The starting design is an antibody Fv set against a Kazal-like domain-containing protein from Clupeocephala. The target sequence may be just one domain of that protein.

Target: MRAALVLLCLAVLYSADAEDKSRLYRRPACGDMTVTQACPLNYSPVCGNDGTTYPNECALCVHRLETNADILIVKEGRC

Starting design: VH: QVQLVQSGAEVRKPGASVTVSCKTSGYNFDAPELVWVRQAPGQGLEWMGVIYTDVGYTYFAQKFKGRVTLTRDTSTSTVFMELSSLRSDDTAIYYCARVDQIIYGGKQRLLIDFWGQGTLVTVSS VL: DIVMTQSPLSLPVTPGEAASISCRSSQSERYNYLYYKPDWYLQKPGQSPQLLIYLTSNRFTGVPHRFSGSGSGTEFTLKISRVEAEDVGVYYCMQLWFTITFGQGTKVEIK

Backbone model:
């Protein structure tokens, strides 16, 4: 079931040939986070469009805030 | 059987650095996280940081940011903890411990299930 | 950070008596929708901590049935139904989801 969901998400990402790649990638749900906010320690990796594998979405959100970069999620899992 | 074997005791002077190793066996090194926890003499347990061994990503308790570095060598299934700018109040037993993930009630949960034997680091002039 | 507060900090017991240790969290387990359920560790003299109870009430492999855990919300309890000499040491409650924080420890000793 989780593998089928991941494959479906990857298929959606790869099937799109959009002129605006930001619509293909998932926007992280960062909410009202601050750079000092602690993240969960769970390992549910995501691949950022900066080429970095983050251990979870929260860690990506913290990095977005620290660098003021609009990092999107290319796919679930490692890069 | 899961084992975490740490390097031997260290003595350092204030201002120096120390590295403690944690060699793992009996499980897939890529899957779990490893954390470092220390215990000053007669004191309780204090978390220092985590390394996600699959990707090498690290995250530290605020108290230790800037002084602690965690690295891993996947070919030897070993994690290294380096603490720099040592002070006398860094005298403690340092532990590595495995964080495993389980599914409980349909949700991911974290579990520290195995600990290394501990490494005494003494900082004295 | 979530603060874990234990009581008592020292617990002398007579062998064969029951013992009870409380742990209070500064944040409810239900507030963040099961982001944490406390675990319990025993550190015997001269040893590393060892897991006793995970997720409030589940005994880890090999843990005697005289150990039990319970609680919800902000209040959690570890009970030892009949204390034995090998049970001496320092007991810690711990939360492990955002950061890792330990209670202060409860030293159980034979009187």
């Amino acid at each position: 079931m989780r593998a089928a969901l991941v494959l479906l998400c990857l298929a959606v990402l790869y099937s799109a040939d959009a002129e605006d790649k930001s619509r293909l990638y998932r926007r992280p749900a960062c909410g009202d986070m601050t750079v000092t906010q602690a993240c969960p320690l769970n390992y549910s990796p995501v691949c950022g469009n900066d080429g970095t594998t983050y251990p979870n979405e929260c860690a990506l959100c913290v990095h977005r805030l620290e660098t003021n970069a609009d990092i999107l999620i290319v796919k679930e899992g490692r890069c | 059987q899961v084992q975490l074997v740490q390097s031997g005791a260290e003595v350092r002077k204030p201002g120096a650095s120390v590295t403690v190793s944690c060699k793992t066996s009996g499980y897939n090194f890529d899957a779990p996280e490893l954390v470092w926890v220390r215990q000053a003499p007669g004191q309780g347990l204090e978390w220092m940081g985590v390394i996600y061994t699959d990707v090498g990503y690290t995250y530290f308790a605020q108290k230790f940011k800037g002084r602690v570095t965690l690295t891993r060598d996947t070919s030897t299934s070993t994690v290294f903890m380096e603490l720099s700018s040592l002070r006398s109040d860094d005298t403690a037993i340092y532990y590595c411990a495995r964080v495993d993930q389980i599914i409980y009630g349909g949700k991911q949960r974290l579990l520290i299930d195995f600990w290394g034997q501990g490494t005494l680091v003494t900082v004295s002039s | 950070d979530i603060v874990m507060t234990q009581s008592p900090l020292s617990l002398p017991v007579t062998p064969g008596e029951a013992a009870s240790i409380s742990c209070r969290s500064s944040q409810s387990e239900r507030y963040n929708y099961l982001y944490y359920k406390p675990d319990w560790y025993l550190q015997k003299p001269g040893q590393s901590p060892q897991l006793l109870i995970y997720l409030t009430s589940n005994r880890f492999t090999g843990v005697p049935h005289r150990f039990s855990g319970s609680g919800s919300g902000t209040e959690f309890t570890l009970k030892i139904s009949r204390v034995e000499a090998e049970d001496v040491g320092v007991y810690y409650c711990m939360q492990l989801w955002f950061t890792i924080t330990f209670g202060q420890g409860t030293k159980v000793e034979i009187k």

Binder residues carry H: or L: for the heavy or light chain, and target residues have no prefix. Numbering is sequential along each chain and follows no antibody scheme. All structures here are models, and every binding outcome is computed from them, not measured.

The Fv sits mainly on the target loop from Ala38 to Ser44. H:Tyr52, H:Tyr59, H:Leu110 and L:Ile100 surround Leu41, while H:Asp54, H:Val55 and H:Gln101 meet Tyr43. H:Gln108 hydrogen-bonds to Ser44, L:Phe98 covers Ala38 to Pro40, and H:Tyr57 reaches Pro55 and Ala59. Each mutant is built from and compared with the reference, the best design so far.

## Mutant 1

Q: H:Val55, in CDR-H2, rests against Tyr43 and Thr53. What does H:Val55Ile do?

A: Predicted affinity rises, and this mutant becomes the reference. Isoleucine keeps those contacts and also reaches Pro55 and Arg78. Its extra carbon probably fills space beside Tyr43 while preserving the branched, nonpolar shape.

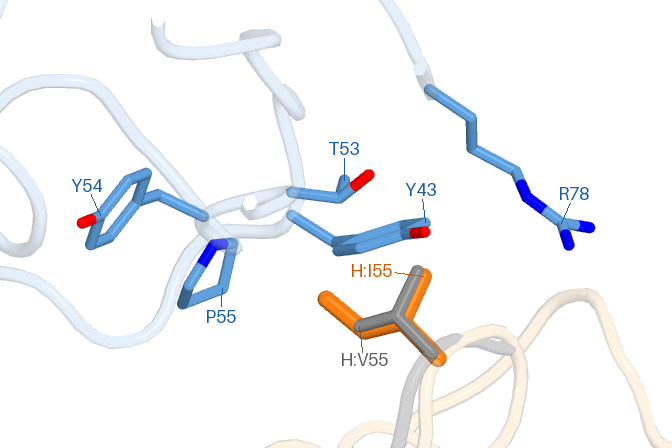
H:Val55Ile near Tyr43, Thr53, Pro55 and Arg78, with the old side chain gray, the new one orange and target residues blue. Only one of the repeated predictions is pictured each time, with dashes for its possible hydrogen bonds; some don't hold up in repeat predictions, and the text doesn't count them.

## Mutant 2

Q: H:Ile112, in CDR-H3, has no steady contact with the target. How does H:Ile112Val fare?

A: Predicted binding is about the same, so the reference stays. Valine also stays clear of the target. The hydrogen bonds from H:Gln101 to the Tyr43 backbone and from H:Gln108 to Ser44 disappear, suggesting that neither is essential.

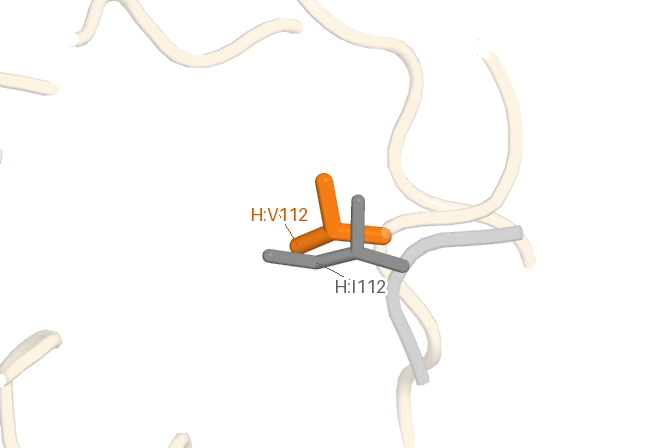
H:Ile112Val, with no target residue close enough to draw.

## Mutant 3

Q: H:Asp54, in CDR-H2, lies against Tyr43 and Arg78, hydrogen-bonding to the first and forming a salt bridge with the second. What follows from H:Asp54Arg?

A: It brings a large predicted loss and is dropped. The model no longer places the binder with confidence. Arginine probably puts a long, positive side chain beside the positive Arg78, replacing attraction with repulsion.

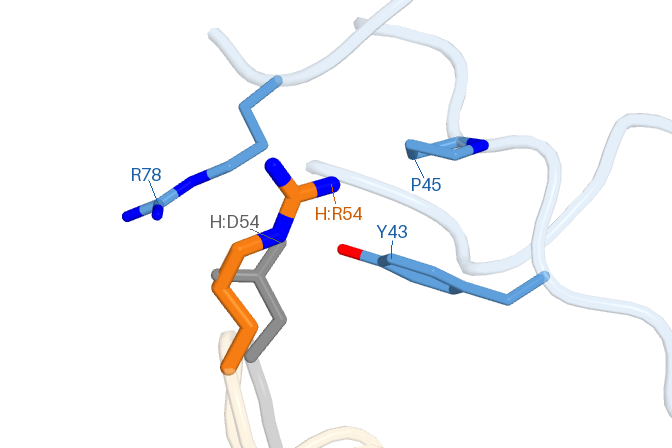
H:Asp54Arg laid onto the reference pose, near Tyr43, Pro45 and Arg78.

## Mutant 4

Q: H:Tyr52, in CDR-H2, contacts Leu41, Tyr43 and Pro55 and hydrogen-bonds to the Leu41 backbone. H:Leu110, in CDR-H3, touches Leu41 and Asn42. What about H:Tyr52Asn + H:Leu110Tyr?

A: The pair is predicted to bind far worse and is discarded. No reliable binding arrangement emerges. Asparagine lacks the ring's surface and reach, and a tyrosine at H:110 might crowd the target loop, but this mutant cannot separate the two effects.

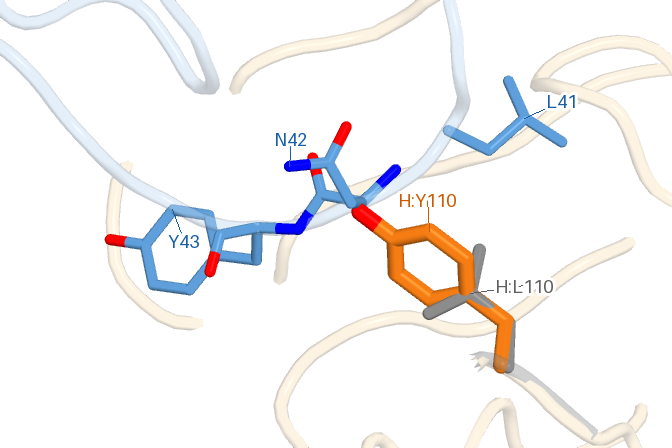
H:Leu110Tyr laid onto the reference pose, beside Leu41, Asn42 and Tyr43.

## Mutant 5

Q: H:Leu34, in CDR-H1, makes no lasting target contact, while L:Phe98, in CDR-L3, covers Ala38, Cys39 and Pro40. How does H:Leu34Ile + L:Phe98Leu compare?

A: Predicted affinity hardly moves, and neither mutation is kept. H:Ile34 stays off the target, and L:Leu98 touches only Pro40. The hydrogen bonds of H:Gln101 and H:Gln108 go, as does a backbone bond between L:Trp97 and Leu41. This edge of the interface seems to tolerate a smaller nonpolar residue.

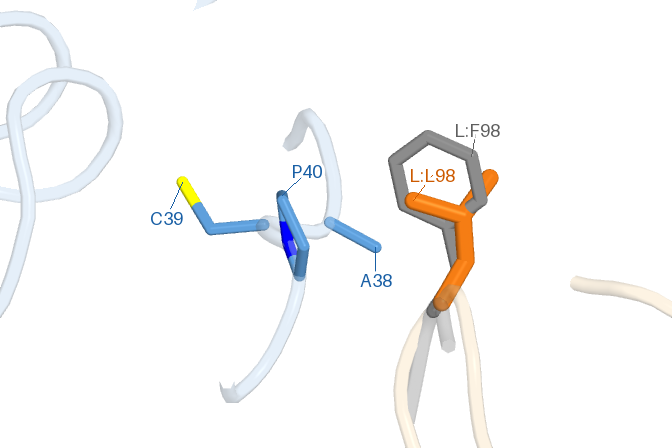
L:Phe98Leu beside Ala38, Cys39 and Pro40.

## Mutant 6

Q: H:Ala31, in CDR-H1, does not steadily touch the target. What is the effect of H:Ala31Asp?

A: The computed result is essentially unchanged, and the reference stands. Aspartate finds no partner either, so its charge probably has little to act on.

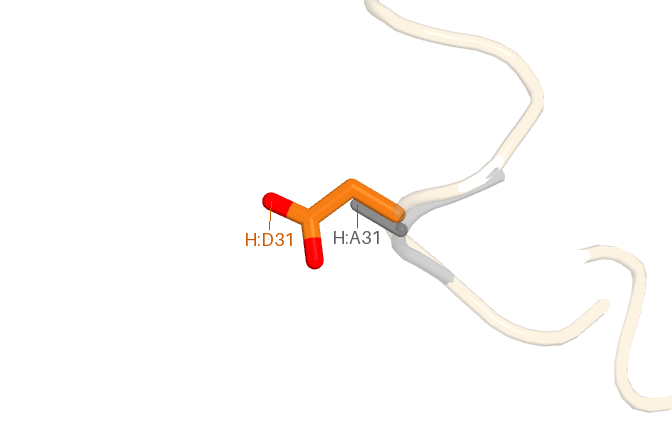
H:Ala31Asp, with no target residue within drawing range.

## Mutant 7

Q: H:Tyr52 sits among Leu41, Tyr43 and Pro55, and H:Ile55 meets Tyr43, Thr53, Pro55 and Arg78. What happens with H:Tyr52Asn + H:Ile55Val?

A: This mutant is predicted to bind much more weakly and is set aside. Its position on the target is uncertain. Since it restores the original valine, it is simply the starting design with H:Tyr52Asn. That design has a well-defined interface, so losing the tyrosine's ring and backbone hydrogen bond is the likely main cause.

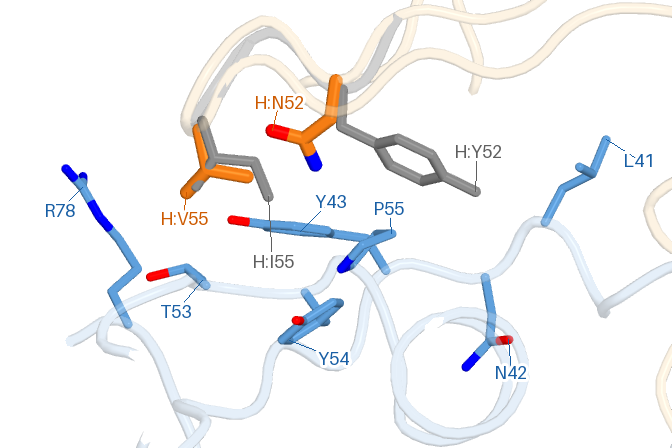
H:Tyr52Asn + H:Ile55Val laid onto the reference pose, near Leu41, Tyr43, Thr53, Pro55 and Arg78.

## Mutant 8

Q: H:Asp54 pairs with Tyr43 and Arg78, and L:Thr99, in CDR-L3, only grazes Ala38, Cys39 and Leu41. What does H:Asp54Phe + L:Thr99Trp give?

A: The combination is computed to be unfavorable and is not kept. H:Phe54 still touches Tyr43 and Arg78 but forms neither hydrogen bond nor salt bridge. L:Trp99 meets Ala38 and makes a backbone hydrogen bond with Cys39, while H:Tyr59 leaves Leu41 and H:Gln101 loses its bond to Tyr43. Removing the acid is a plausible cause, consistent with mutant 3, though the tryptophan may contribute.

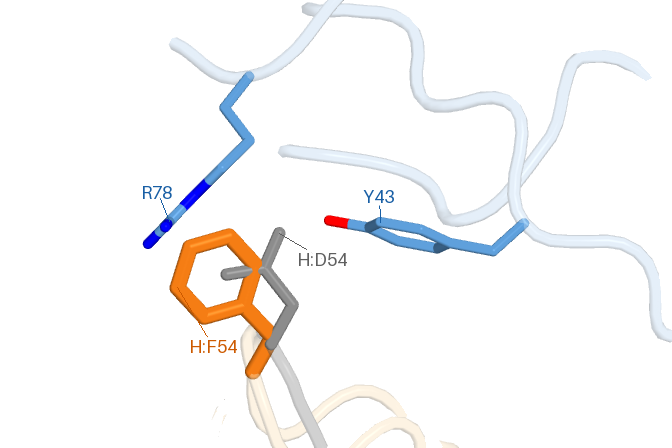
H:Asp54Phe next to Tyr43 and Arg78.

## Mutant 9

Q: H:Tyr52 and H:Leu110 both contact Leu41, the first also reaching Tyr43 and Pro55 and the second Asn42. How does H:Tyr52His + H:Leu110Arg fare?

A: Predicted affinity falls sharply, so the reference stays. The model finds no dependable placement. Histidine is aromatic but shorter and more polar than tyrosine, and arginine brings charge near the nonpolar Leu41. Either could be responsible.

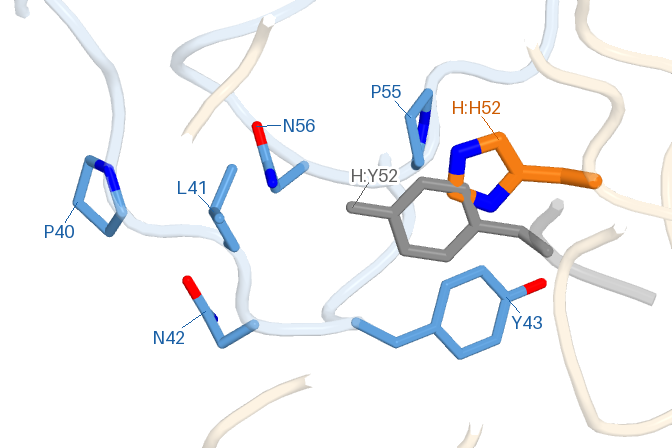
H:Tyr52His near Pro40, Leu41, Asn42, Tyr43, Pro55 and Asn56.

## Mutant 10

Q: H:Ile112 has no steady target contact, and L:Leu96, in CDR-L3, just brushes Leu41. What comes of H:Ile112Val + L:Leu96Asn?

A: The pair is predicted to bind better and becomes the reference, with H:Val55Ile retained. H:Val112 stays away from the target, and L:Asn96 still only brushes Leu41, so these contacts do not explain the result. H:Ile112Val alone makes little difference in mutant 2, which points to L:Leu96Asn or the combination, perhaps acting through loop shape.

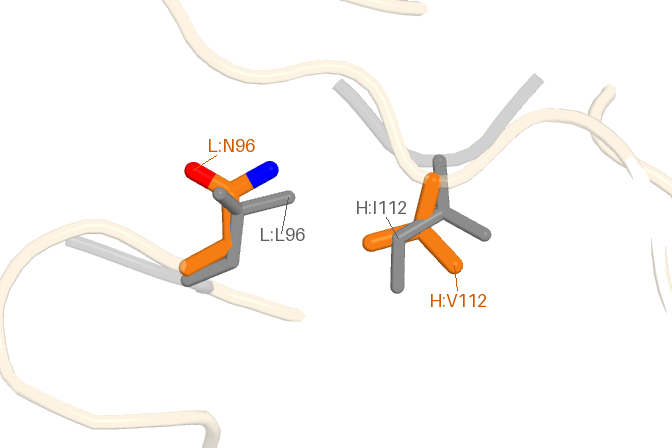
L:Leu96Asn + H:Ile112Val, with no target residue near enough to draw.

## Mutant 11

Q: In the current reference, H:Tyr57 of CDR-H2 lies against Pro55. What does H:Tyr57Asp do?

A: It is computed to be strongly unfavorable and is dropped. Aspartate scarcely reaches Pro55, and H:Tyr59 loses a hydrogen bond to the Cys39 backbone. Aromatic rings pack well against proline, and a short, charged side chain probably cannot replace that surface.

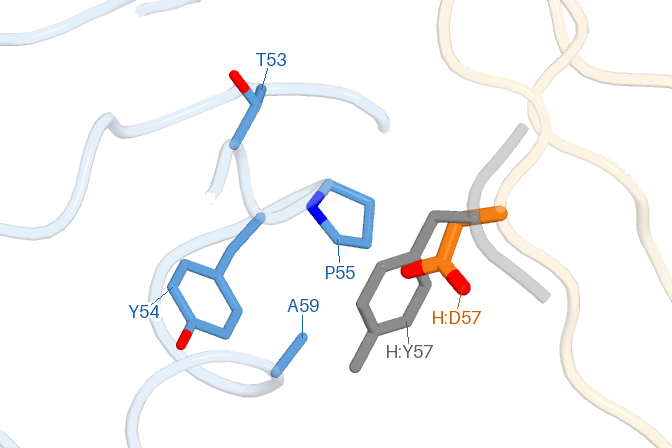
H:Tyr57Asp near Thr53, Tyr54, Pro55 and Ala59.

## Mutant 12

Q: L:Leu34, in CDR-L1, makes no steady target contact, and L:Phe98 now touches only Pro40. What about L:Leu34Gly + L:Phe98Leu?

A: There is no clear predicted change, and neither mutation carries forward. L:Gly34 stays off the target, while L:Leu98 covers Ala38, Cys39 and Pro40. H:Tyr57 gains Tyr54 and H:Tyr59 settles against Cys39, but L:Trp97 stops packing against Pro40 and Asn42, and H:Gln101 loses its bond to Tyr43. These shifts may cancel.

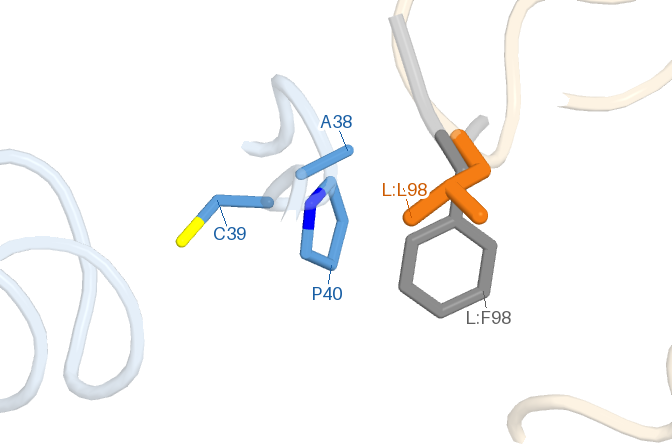
L:Phe98Leu alongside Ala38, Cys39 and Pro40.

## Mutant 13

Q: L:Phe98 rests on Pro40, and L:Thr99 skims Ala38, Cys39 and Leu41. How does L:Phe98Leu + L:Thr99Gly compare?

A: It is predicted to bind about as well as the reference, which stays. L:Leu98 touches Ala38 and Pro40, and L:Gly99 forms a backbone hydrogen bond with Cys39. H:Tyr57 and H:Tyr59 add packing against Tyr54 and Cys39 respectively, while L:Trp97 lets go of Asn42. The loop seems able to fit in several comparable ways.

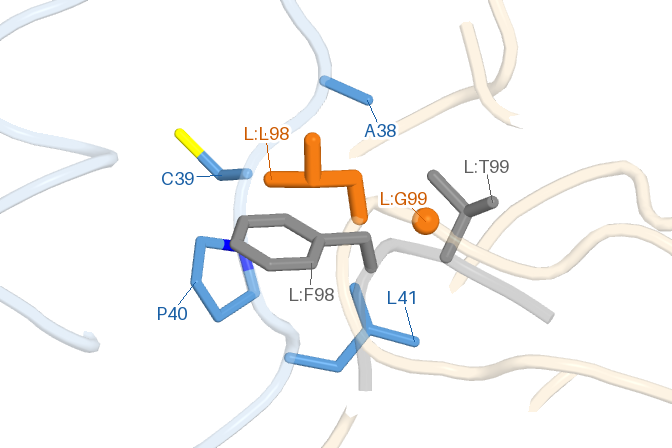
L:Phe98Leu + L:Thr99Gly near Ala38, Cys39, Pro40 and Leu41.

## Mutant 14

Q: With L:Phe98 lying on Pro40, what does L:Phe98Leu do by itself?

A: Predicted affinity holds level, and the mutation is not adopted. Leucine spans Ala38, Cys39 and Pro40, but L:Trp97 loses its packing against Pro40 and Asn42, and H:Gln101 its bond to Tyr43. Nonpolar contact apparently suffices here without an aromatic ring.

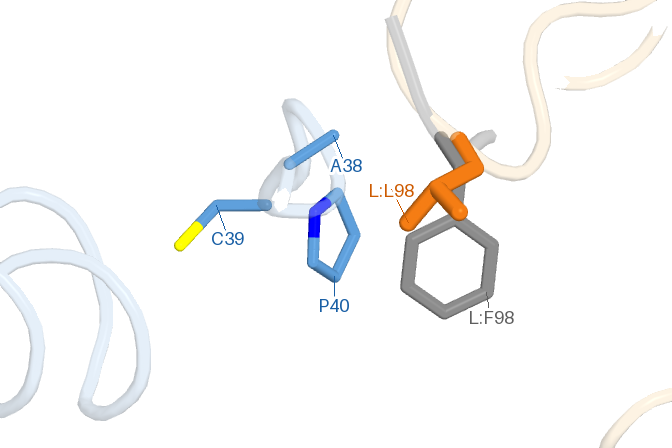
L:Phe98Leu facing Ala38, Cys39 and Pro40.

## Mutant 15

Q: L:Thr99 makes only glancing contact with Ala38, Cys39 and Leu41. What is the effect of L:Thr99Gly alone?

A: It is computed to be roughly neutral, leaving the reference in place. Glycine again forms the backbone bond with Cys39. H:Tyr57 picks up Tyr54, and H:Tyr59 packs against Ala38 and Cys39. Glycine's flexibility may offset the new contacts, but that is uncertain.

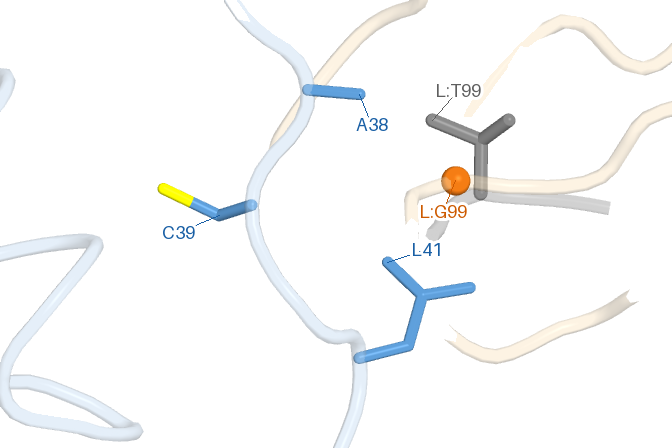
L:Thr99Gly near Ala38, Cys39 and Leu41.

## Mutant 16

Q: H:Leu110 touches Leu41 and Asn42, while L:Lys37, in CDR-L1, has no steady target contact. What happens with H:Leu110Pro + L:Lys37Tyr?

A: The result is a predicted loss, and the pair is dropped. H:Pro110 keeps only Leu41, and L:Tyr37 stays off the target. Leu41 loses its packing with H:Trp47 and H:Tyr59 and its hydrogen bond from H:Tyr52, gaining contact with H:Val50 and a backbone bond from H:Gln101. H:Tyr59 now bonds to the Gln37 backbone. Proline may reshape CDR-H3 and unsettle the pocket around Leu41, though neither mutation is tested alone.

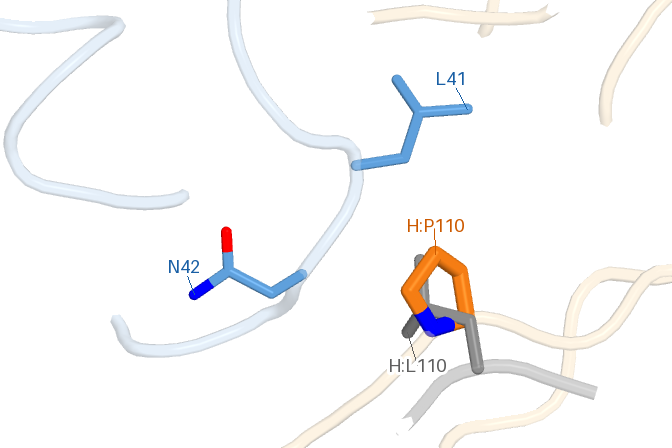
H:Leu110Pro beside Leu41 and Asn42.

## The final design

The best design overall is mutant 10, carrying H:Val55Ile + H:Ile112Val + L:Leu96Asn. It is predicted to bind far more tightly than the starting design, and its interface is modelled with confidence.

Final design: VH: QVQLVQSGAEVRKPGASVTVSCKTSGYNFDAPELVWVRQAPGQGLEWMGVIYTDIGYTYFAQKFKGRVTLTRDTSTSTVFMELSSLRSDDTAIYYCARVDQIIYGGKQRLLVDFWGQGTLVTVSS VL: DIVMTQSPLSLPVTPGEAASISCRSSQSERYNYLYYKPDWYLQKPGQSPQLLIYLTSNRFTGVPHRFSGSGSGTEFTLKISRVEAEDVGVYYCMQNWFTITFGQGTKVEIK

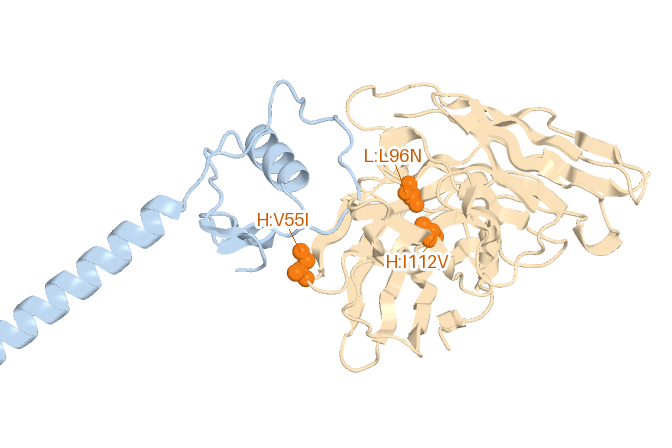
The final complex, with the target pale blue, the binder pale orange and the side chains that differ from the start as orange spheres.

## What this target wants

The predictions favor a binder that encloses Leu41 and covers Tyr43 and Pro55. H:Trp47, H:Tyr52, H:Tyr59, H:Leu110 and L:Ile100 form the largely nonpolar pocket for Leu41, and H:Tyr52, H:Tyr59, H:Gln101, H:Gln108 and L:Trp97 hydrogen-bond to the backbone of its loop.

In CDR-H2, the predictions favor tyrosine at H:52, aspartate at H:54 for Tyr43 and Arg78, isoleucine over valine at H:55, and tyrosine against Pro55 at H:57. Leucine is the safest choice at H:110, although its replacements all come with other mutations. Asparagine at L:96 with valine at H:112 is also favored, for reasons the contacts leave open.

There is more freedom beside Ala38 to Pro40, where leucine at L:98 and glycine at L:99 add some contacts without a predicted gain. The predictions argue against a positive charge facing Arg78, a shorter polar residue at H:52 or H:57, and changes that disturb the pocket around Leu41.